# A helical minibinder on a bacterial DUF4150 domain

The starting design is a 67-residue minibinder that lays two helices across a bacterial DUF4150 domain-containing protein. All the structures here are predicted, and every statement about binding comes from evaluating their interfaces by computer, with nothing measured.

Target sequence: MADFILTMGDLAMFNPAFGAAIVTVIPGNLTGTGKMMINKKMVCIDGDEKTVMVPGCPYITASHPIPGVGMLSIASLAPNQKALRTKSNNKPVLLKGGTFNAKFQVLVPAQQPTPAGPVPDATPQYSGTGTFMTTNMRVKGT

Starting binder: MEDDEDESDRRFLRQMRRQMRRVIREIERLMRAYGKKKSARARRLRRFYRLMRRQMRRQLRLVERFL

Modelled complex:
Amino acid sequence: MADFILTMGDLAMFNPAFGAAIVTVIPGNLTGTGKMMINKKMVCIDGDEKTVMVPGCPYITASHPIPGVGMLSIASLAPNQKALRTKSNNKPVLLKGGTFNAKFQVLVPAQQPTPAGPVPDATPQYSGTGTFMTTNMRVKGT
Amino acid sequence: MEDDEDESDRRFLRQMRRQMRRVIREIERLMRAYGKKKSARARRLRRFYRLMRRQMRRQLRLVERFL
Repeated sequence: MADFILTMGDLAMFNPAFGAAIVTVIPGNLTGTGKMMINKKMVCIDGDEKTVMVPGCPYITASHPIPGVGMLSIASLAPNQKALRTKSNNKPVLLKGGTFNAKFQVLVPAQQPTPAGPVPDATPQYSGTGTFMTTNMRVKGT
Repeated sequence: MEDDEDESDRRFLRQMRRQMRRVIREIERLMRAYGKKKSARARRLRRFYRLMRRQMRRQLRLVERFL
């Protein structure tokens, strides 16, 4: 299935729902390291999604109303987000596709207030979803 | 003209918008729950909730621009 090729500076948009966690998300910016260019921007290639990191995102859970902080990243791409045939630097280019799997790594745990003192959220990370938004509305890869 | 990919993208963005609105409502409920407490801790917590709400409102506006 053909879809738009992602380029440097395209956005990774995150759903704020991460299972039991509710995250105040901020978009990530893709790095493009492919030598091929679209609209004077380097294309994103396999591996470029791993550099998307958005620290400093507050979160809460239903039982932990005192906010914590964590980092957003891309855990894995959907199959339709890597090209099968279109390559740059001998690596598949990245495609807009559907939804990717997201990860939220807890850095400062959210807290549950109790009479005996605050109890921290014991979950070290949460899973979520996101999608890409691109300014490239012309060139597709396969 | 709308195809399956465009409608799928819009459905996901509408879902994100819905979730962001729910997050804002939950933050506002927490701000009310801690609104009467006078401690330094309660004041810091209310400030943090206001920052969270401001950030979520910014992201909600961004999502709405794509819809």

On the binder's first helix, D9 forms a salt bridge with target K96, and F12 rests on T99, G130 and T131. Binder M16 covers target M13, F14 and N15, while binder Q19, M20 and V23 gather around the target's loop proline P16.

On the second helix, binder L45, F48, Y49 and M52 surround another loop proline, target P67. Farther along, binder Q55, M56 and Q59 follow the target loop from T24 to P27, and binder L62 and F66 meet target M13 and M133, respectively.

Each mutant below carries one swap and is compared with the parent, meaning the best design up to that point.

## The P16 loop and the P65–P67 loop

Q19L replaces a first-helix glutamine that lies against target P16. After this swap, the binder is predicted to hold the target far more loosely than the parent does. The mutant cannot be placed on the target with confidence, so there are no new contacts to read. Leucine might seem a natural partner for a proline ring, but it gives up glutamine's ability to hydrogen bond, and this spot may need a polar group. The starting design remains the parent.

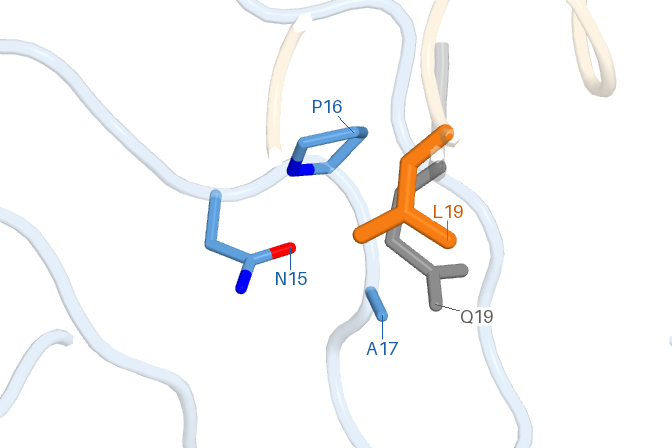
Q19L beside target N15, P16 and A17, with the old side chain in gray, the new one in orange and the target's residues in blue. Throughout, dashed lines are the polar contacts of just the one model drawn; the description keeps to bonds found in a majority of the models.

R44Y changes a second-helix arginine that has no consistent contact with the target. The predicted outcome is a gain of affinity, and this mutant becomes the parent. The tyrosine finds no consistent partner either. Elsewhere, binder E2 gains a salt bridge with target K140, and binder L45 loses touch with target P67. The swap may act indirectly, by removing a charge from an arginine-rich helix or shifting how the helix sits, but the contacts do not settle the cause.

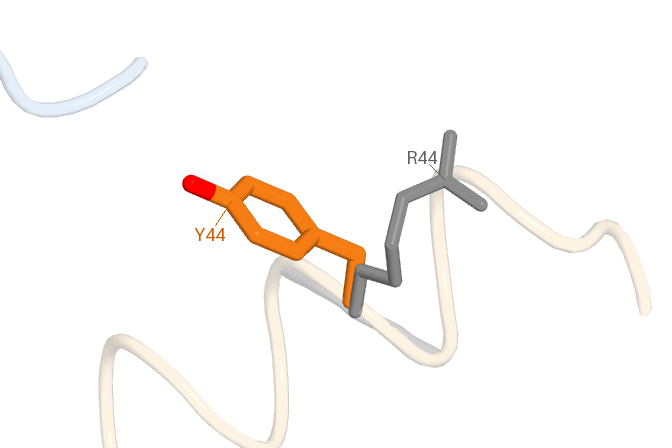
R44Y, with no target residue near enough to be drawn.

L30F enlarges a first-helix leucine that, in the current parent, touches target P65. Binding-wise, the mutant is predicted to be severely impaired, and leucine stays. The phenylalanine keeps P65 and also reaches target I60, so an added contact is no guarantee of a better interface. Perhaps the rigid ring crowds this loop or disturbs the fit between the binder's own helices.

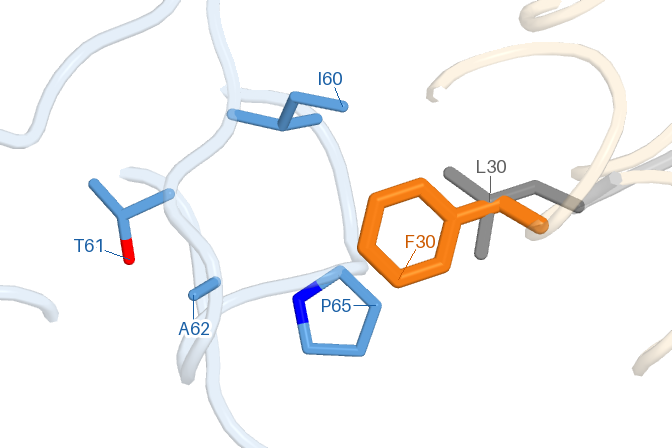
L30F with target I60, T61, A62 and P65.

## Around M13 and M133

L13Q puts a polar amide in place of a first-helix leucine that leans on target M133. The modelled grip is much looser than the parent's, and the swap is dropped. Glutamine makes no lasting contact with the target, and binder L30, far along the same helix, comes away from target P65. Leucine suits a greasy methionine, and the distant loss suggests that it may also help seat the whole helix.

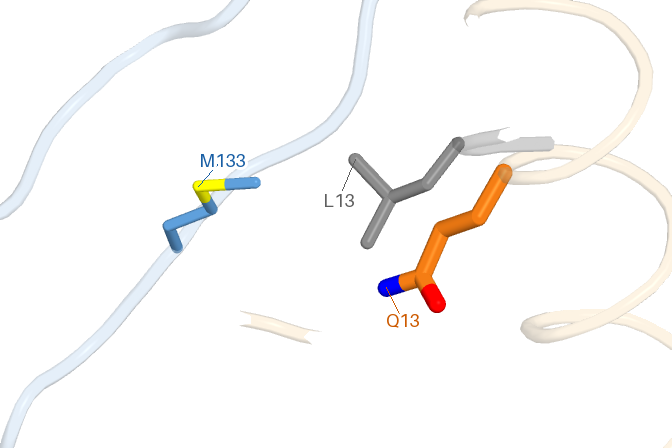
L13Q next to target M133.

L62D changes a leucine near the end of the second helix, where it rests on target M13. The prediction is a loss of affinity, so the parent stands. The aspartate no longer stays in contact with the target. A short, charged side chain prefers water to the surface of a methionine, which probably leaves this hydrophobic patch less well covered.

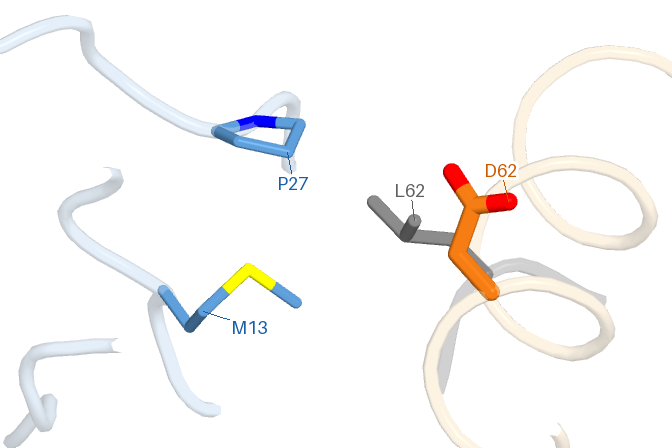
L62D with target M13 and P27.

## The P65 backbone and the stretch from V25 to P27

Y49M replaces a second-helix tyrosine that hydrogen bonds to the backbone of target P65 and lies against P67. In the model, binding is badly impaired, and tyrosine is kept. No reliable bound arrangement emerges for the mutant. Tyrosine offers both a flat ring for a proline to rest on and a hydroxyl that can bond to a backbone carbonyl. Methionine has neither, which is a likely explanation, though this swap cannot tell us which feature matters more.

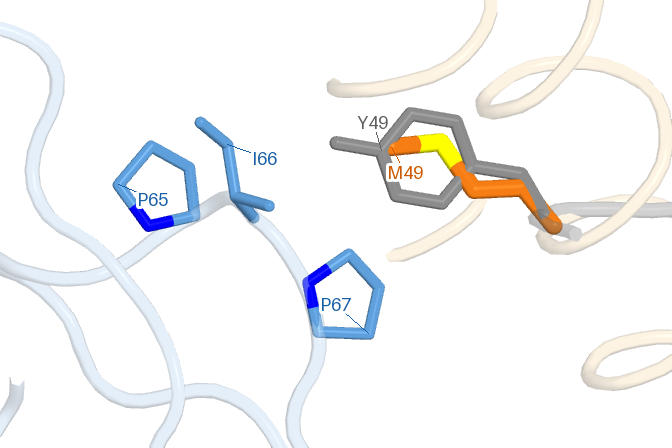
Y49M beside target P65, I66 and P67.

Q59L changes a second-helix glutamine that touches target P27. With this swap, the binder is expected to hold on far more weakly than the parent, so glutamine stays. The leucine still touches P27 and adds target V25, and those contacts do not explain the loss. One possibility is that the site is partly exposed to water and suits an amide better than a branched hydrocarbon.

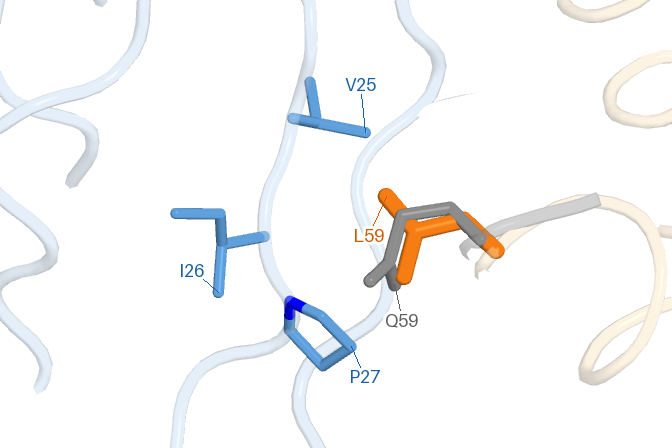
Q59L with target V25, I26 and P27.

## The surface from L11 to P16

L62F puts an aromatic ring in place of the binder leucine on target M13. The predicted outcome is essentially no change in affinity, and the parent is retained. Phenylalanine keeps M13 and extends to target L11, while the salt bridge between binder E2 and target K140 disappears. Taken with the aspartate mutant, this suggests that position 62 needs hydrophobic character and has some room to spare.

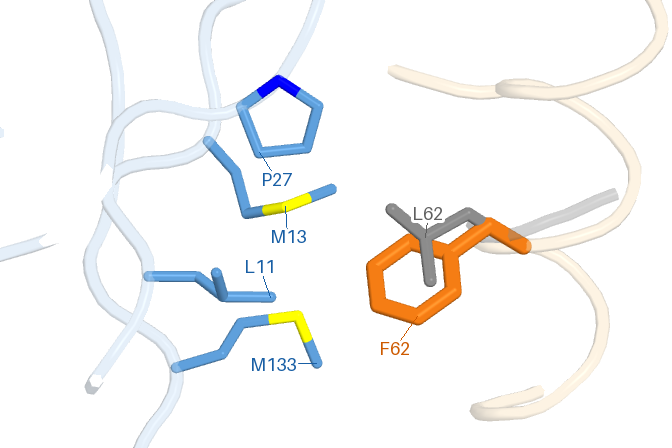
L62F among target L11, M13, P27 and M133.

Q19D shortens the binder glutamine on target P16 and gives it a negative charge. Predicted binding is greatly improved, and this mutant, which also carries R44Y, becomes the parent. The aspartate keeps P16, settles against target N15 and forms a hydrogen bond with it. A carboxylate is a strong hydrogen-bond acceptor, and the shorter side chain seems to put it in the right place. This fits the leucine result too, since leucine has a similar shape but cannot make that bond.

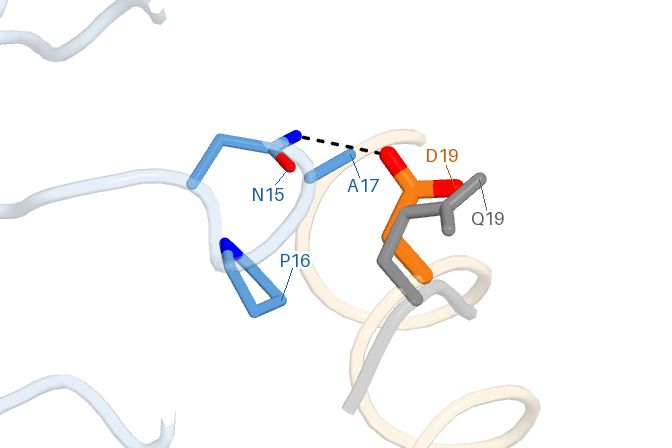
Q19D beside target N15, P16 and A17.

## The edges of the proline patches

R41W replaces a second-helix arginine that only grazes target I66. The mutant is predicted to hold the target about as tightly as the parent does, and it is not carried forward. Despite its size, the tryptophan establishes no regular contact. Position 41 probably lies too far out on the rim for a large hydrophobic group to help.

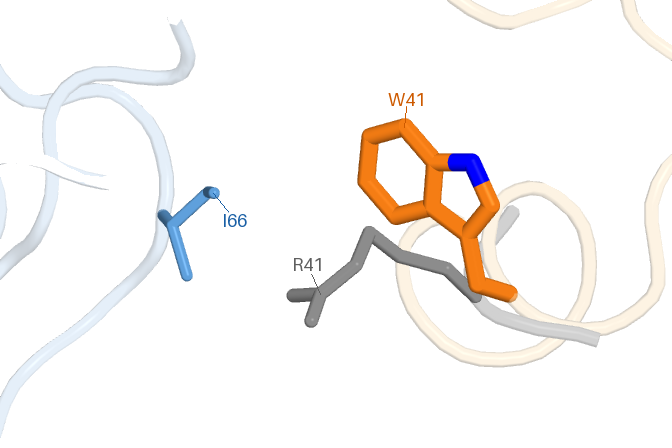
R41W near target I66.

M20L trades a first-helix methionine on target P16 for a branched side chain of similar size. The computed affinity is about level with the parent's, and methionine stays. Leucine also touches P16, while on the other helix binder M56 shifts from target P16 to V25. Either hydrophobic residue appears able to cover the proline, with a flexible neighbor adjusting to fit.

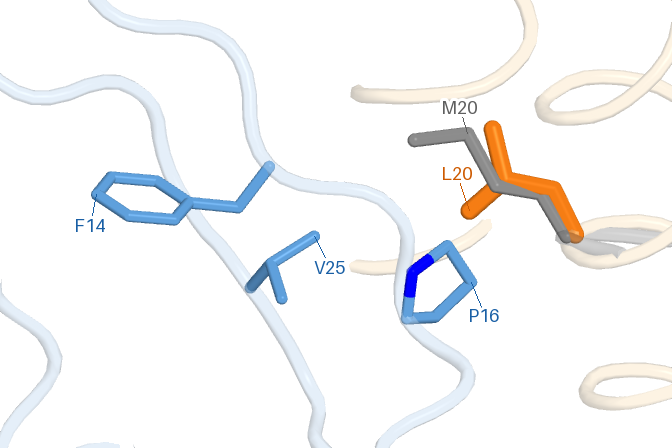
M20L with target F14, P16 and V25.

F48M removes a second-helix ring that lies across target P58 and P67. Binding-wise, the mutant is predicted to be unchanged, so the parent is kept. The methionine holds neither proline consistently, yet this has little apparent cost. Binder M52 touches both prolines in the parent and may cover them well enough. The same swap to methionine is far more damaging next door at Y49, so neighboring aromatics can matter very differently.

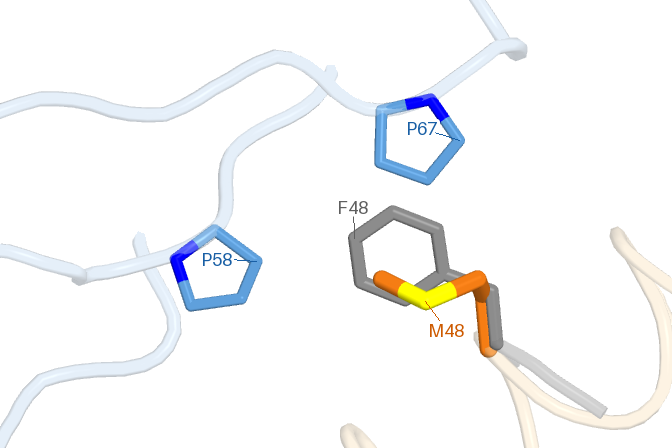
F48M beside target P58 and P67.

## The strand residues M13 and P58

L62F again replaces the binder leucine on target M13, this time in the parent that carries D19. The modelled hold is about as tight as the parent's, and leucine stays. As before, the ring touches both target L11 and M13. The agreement between the two backgrounds supports the idea that extra bulk is accommodated here without adding much.

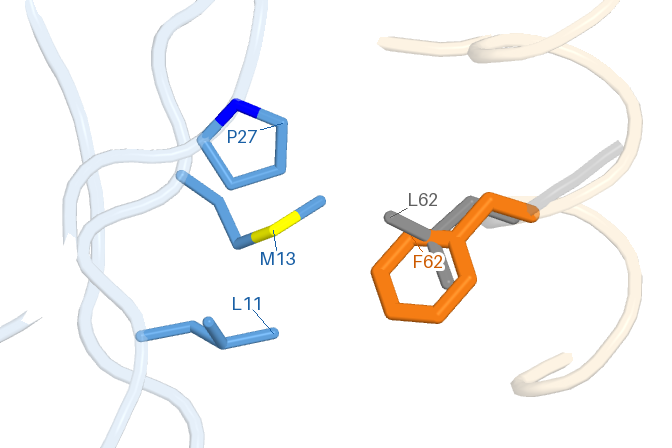
L62F with target L11, M13 and P27.

F48W enlarges the binder ring that spans target P58 and P67. The prediction is no real change in affinity, and phenylalanine is retained. Tryptophan meets the same prolines. Since methionine, phenylalanine and tryptophan all fare alike, these contacts probably contribute little, at least among large nonpolar side chains.

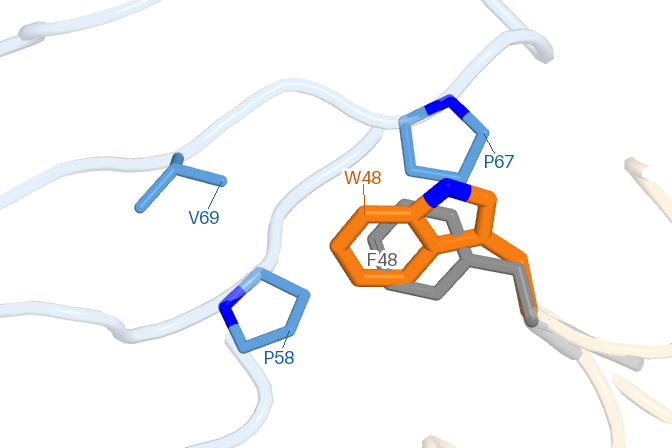
F48W with target P58, P67 and V69.

## From T99 across N15 to M133

F12N puts a small polar residue in place of the first-helix ring on target T99, G130 and T131. Predicted binding is about unchanged, and the parent stands. The asparagine merely brushes target G98 and T99, while binder L13 regains a contact with target M133 that this parent lacks. That contact may offset the loss, or the ring may gain little from a fairly polar surface of threonine and glycine.

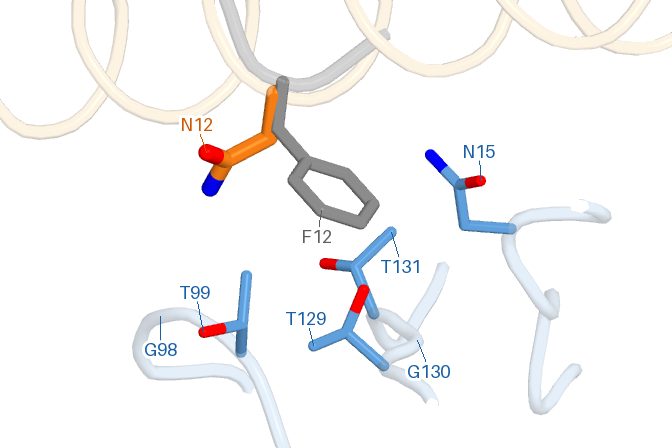
F12N with target N15, G98, T99, T129, G130 and T131.

D19A trims the binder aspartate that hydrogen bonds to target N15 and lies against N15 and P16. After this swap, the binder is predicted to hold on much more loosely than the parent, so aspartate stays. Alanine still touches P16 but loses N15 altogether. Across this position, the nonpolar leucine and alanine each fall well short of their polar parents, and aspartate outdoes glutamine. The simplest reading is that touching P16 is not enough, and that a well-placed polar partner for N15 is what counts.

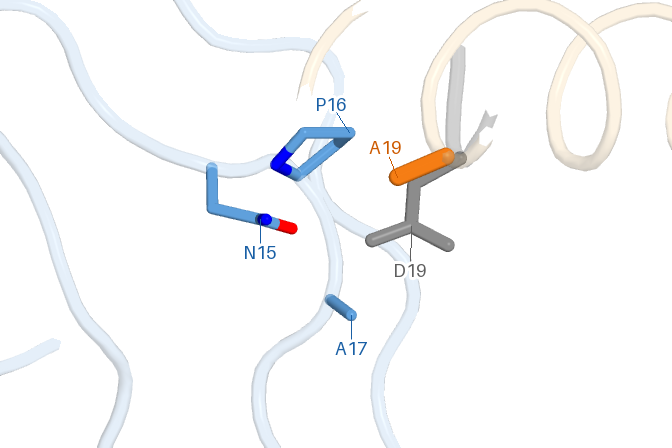
D19A beside target N15, P16 and A17.

F66L shrinks a ring at the end of the second helix that touches target M13 and M133. The expected affinity is about the same, and the swap is not adopted. Leucine reaches both methionines, although binder Q59 loses contact with target P27. Methionines are pliable and can probably mold around either side chain, so an aromatic ring seems unnecessary here.

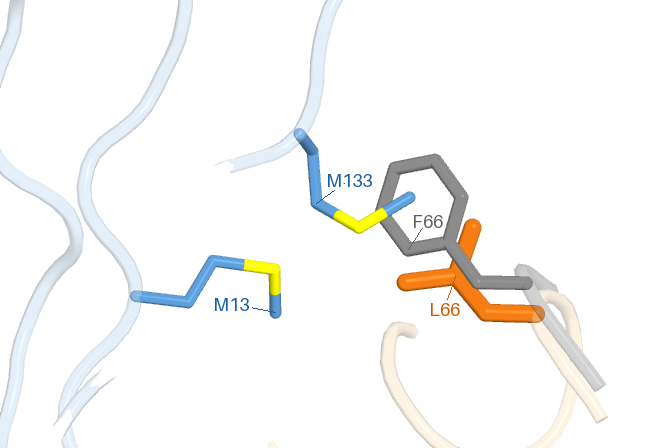
F66L with target M13 and M133.

## The interface as a whole

The best design overall carries R44Y and Q19D. It is predicted to bind far better than the starting design, and its interface is modelled with confidence.

Final binder: MEDDEDESDRRFLRQMRRDMRRVIREIERLMRAYGKKKSARARYLRRFYRLMRRQMRRQLRLVERFL

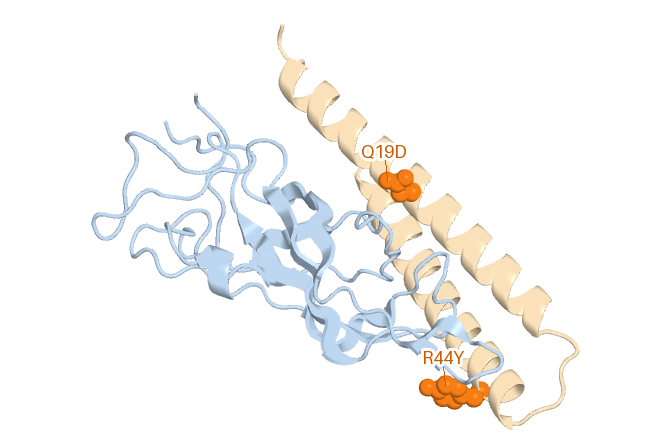
The whole final complex, with the target in pale blue, the binder in pale orange and the side chains that differ from the start as orange spheres.

The predictions favor a largely hydrophobic binding face with precisely placed polar groups. The clearest are aspartate at binder position 19, bonded to target N15, and tyrosine at 49, bonded to the P65 backbone and resting on P67. They also favor leucine at 13 near target M133, leucine at 30 on P65 and glutamine at 59 on P27, though each of these rests on a single alternative. Tyrosine is preferred over arginine at 44 for reasons that remain unclear.

Hydrophobic side chains suit the target's methionines and P16, with some freedom of shape: leucine or phenylalanine at binder positions 62 and 66, and methionine or leucine at 20. Positions 12, 41 and 48 tolerate the swaps tried. Binder D9, M16, V23, L45, M52, Q55 and M56 also contact the target, but their importance is untested.

The predictions argue against nonpolar replacements at binder positions 19, 49 and 59, against polar ones at 13 and 62, and against a bulky ring at 30. On this target, extra hydrophobic contact alone brings no predicted gain, while supplying a hydrogen-bond partner for N15 goes with the largest one.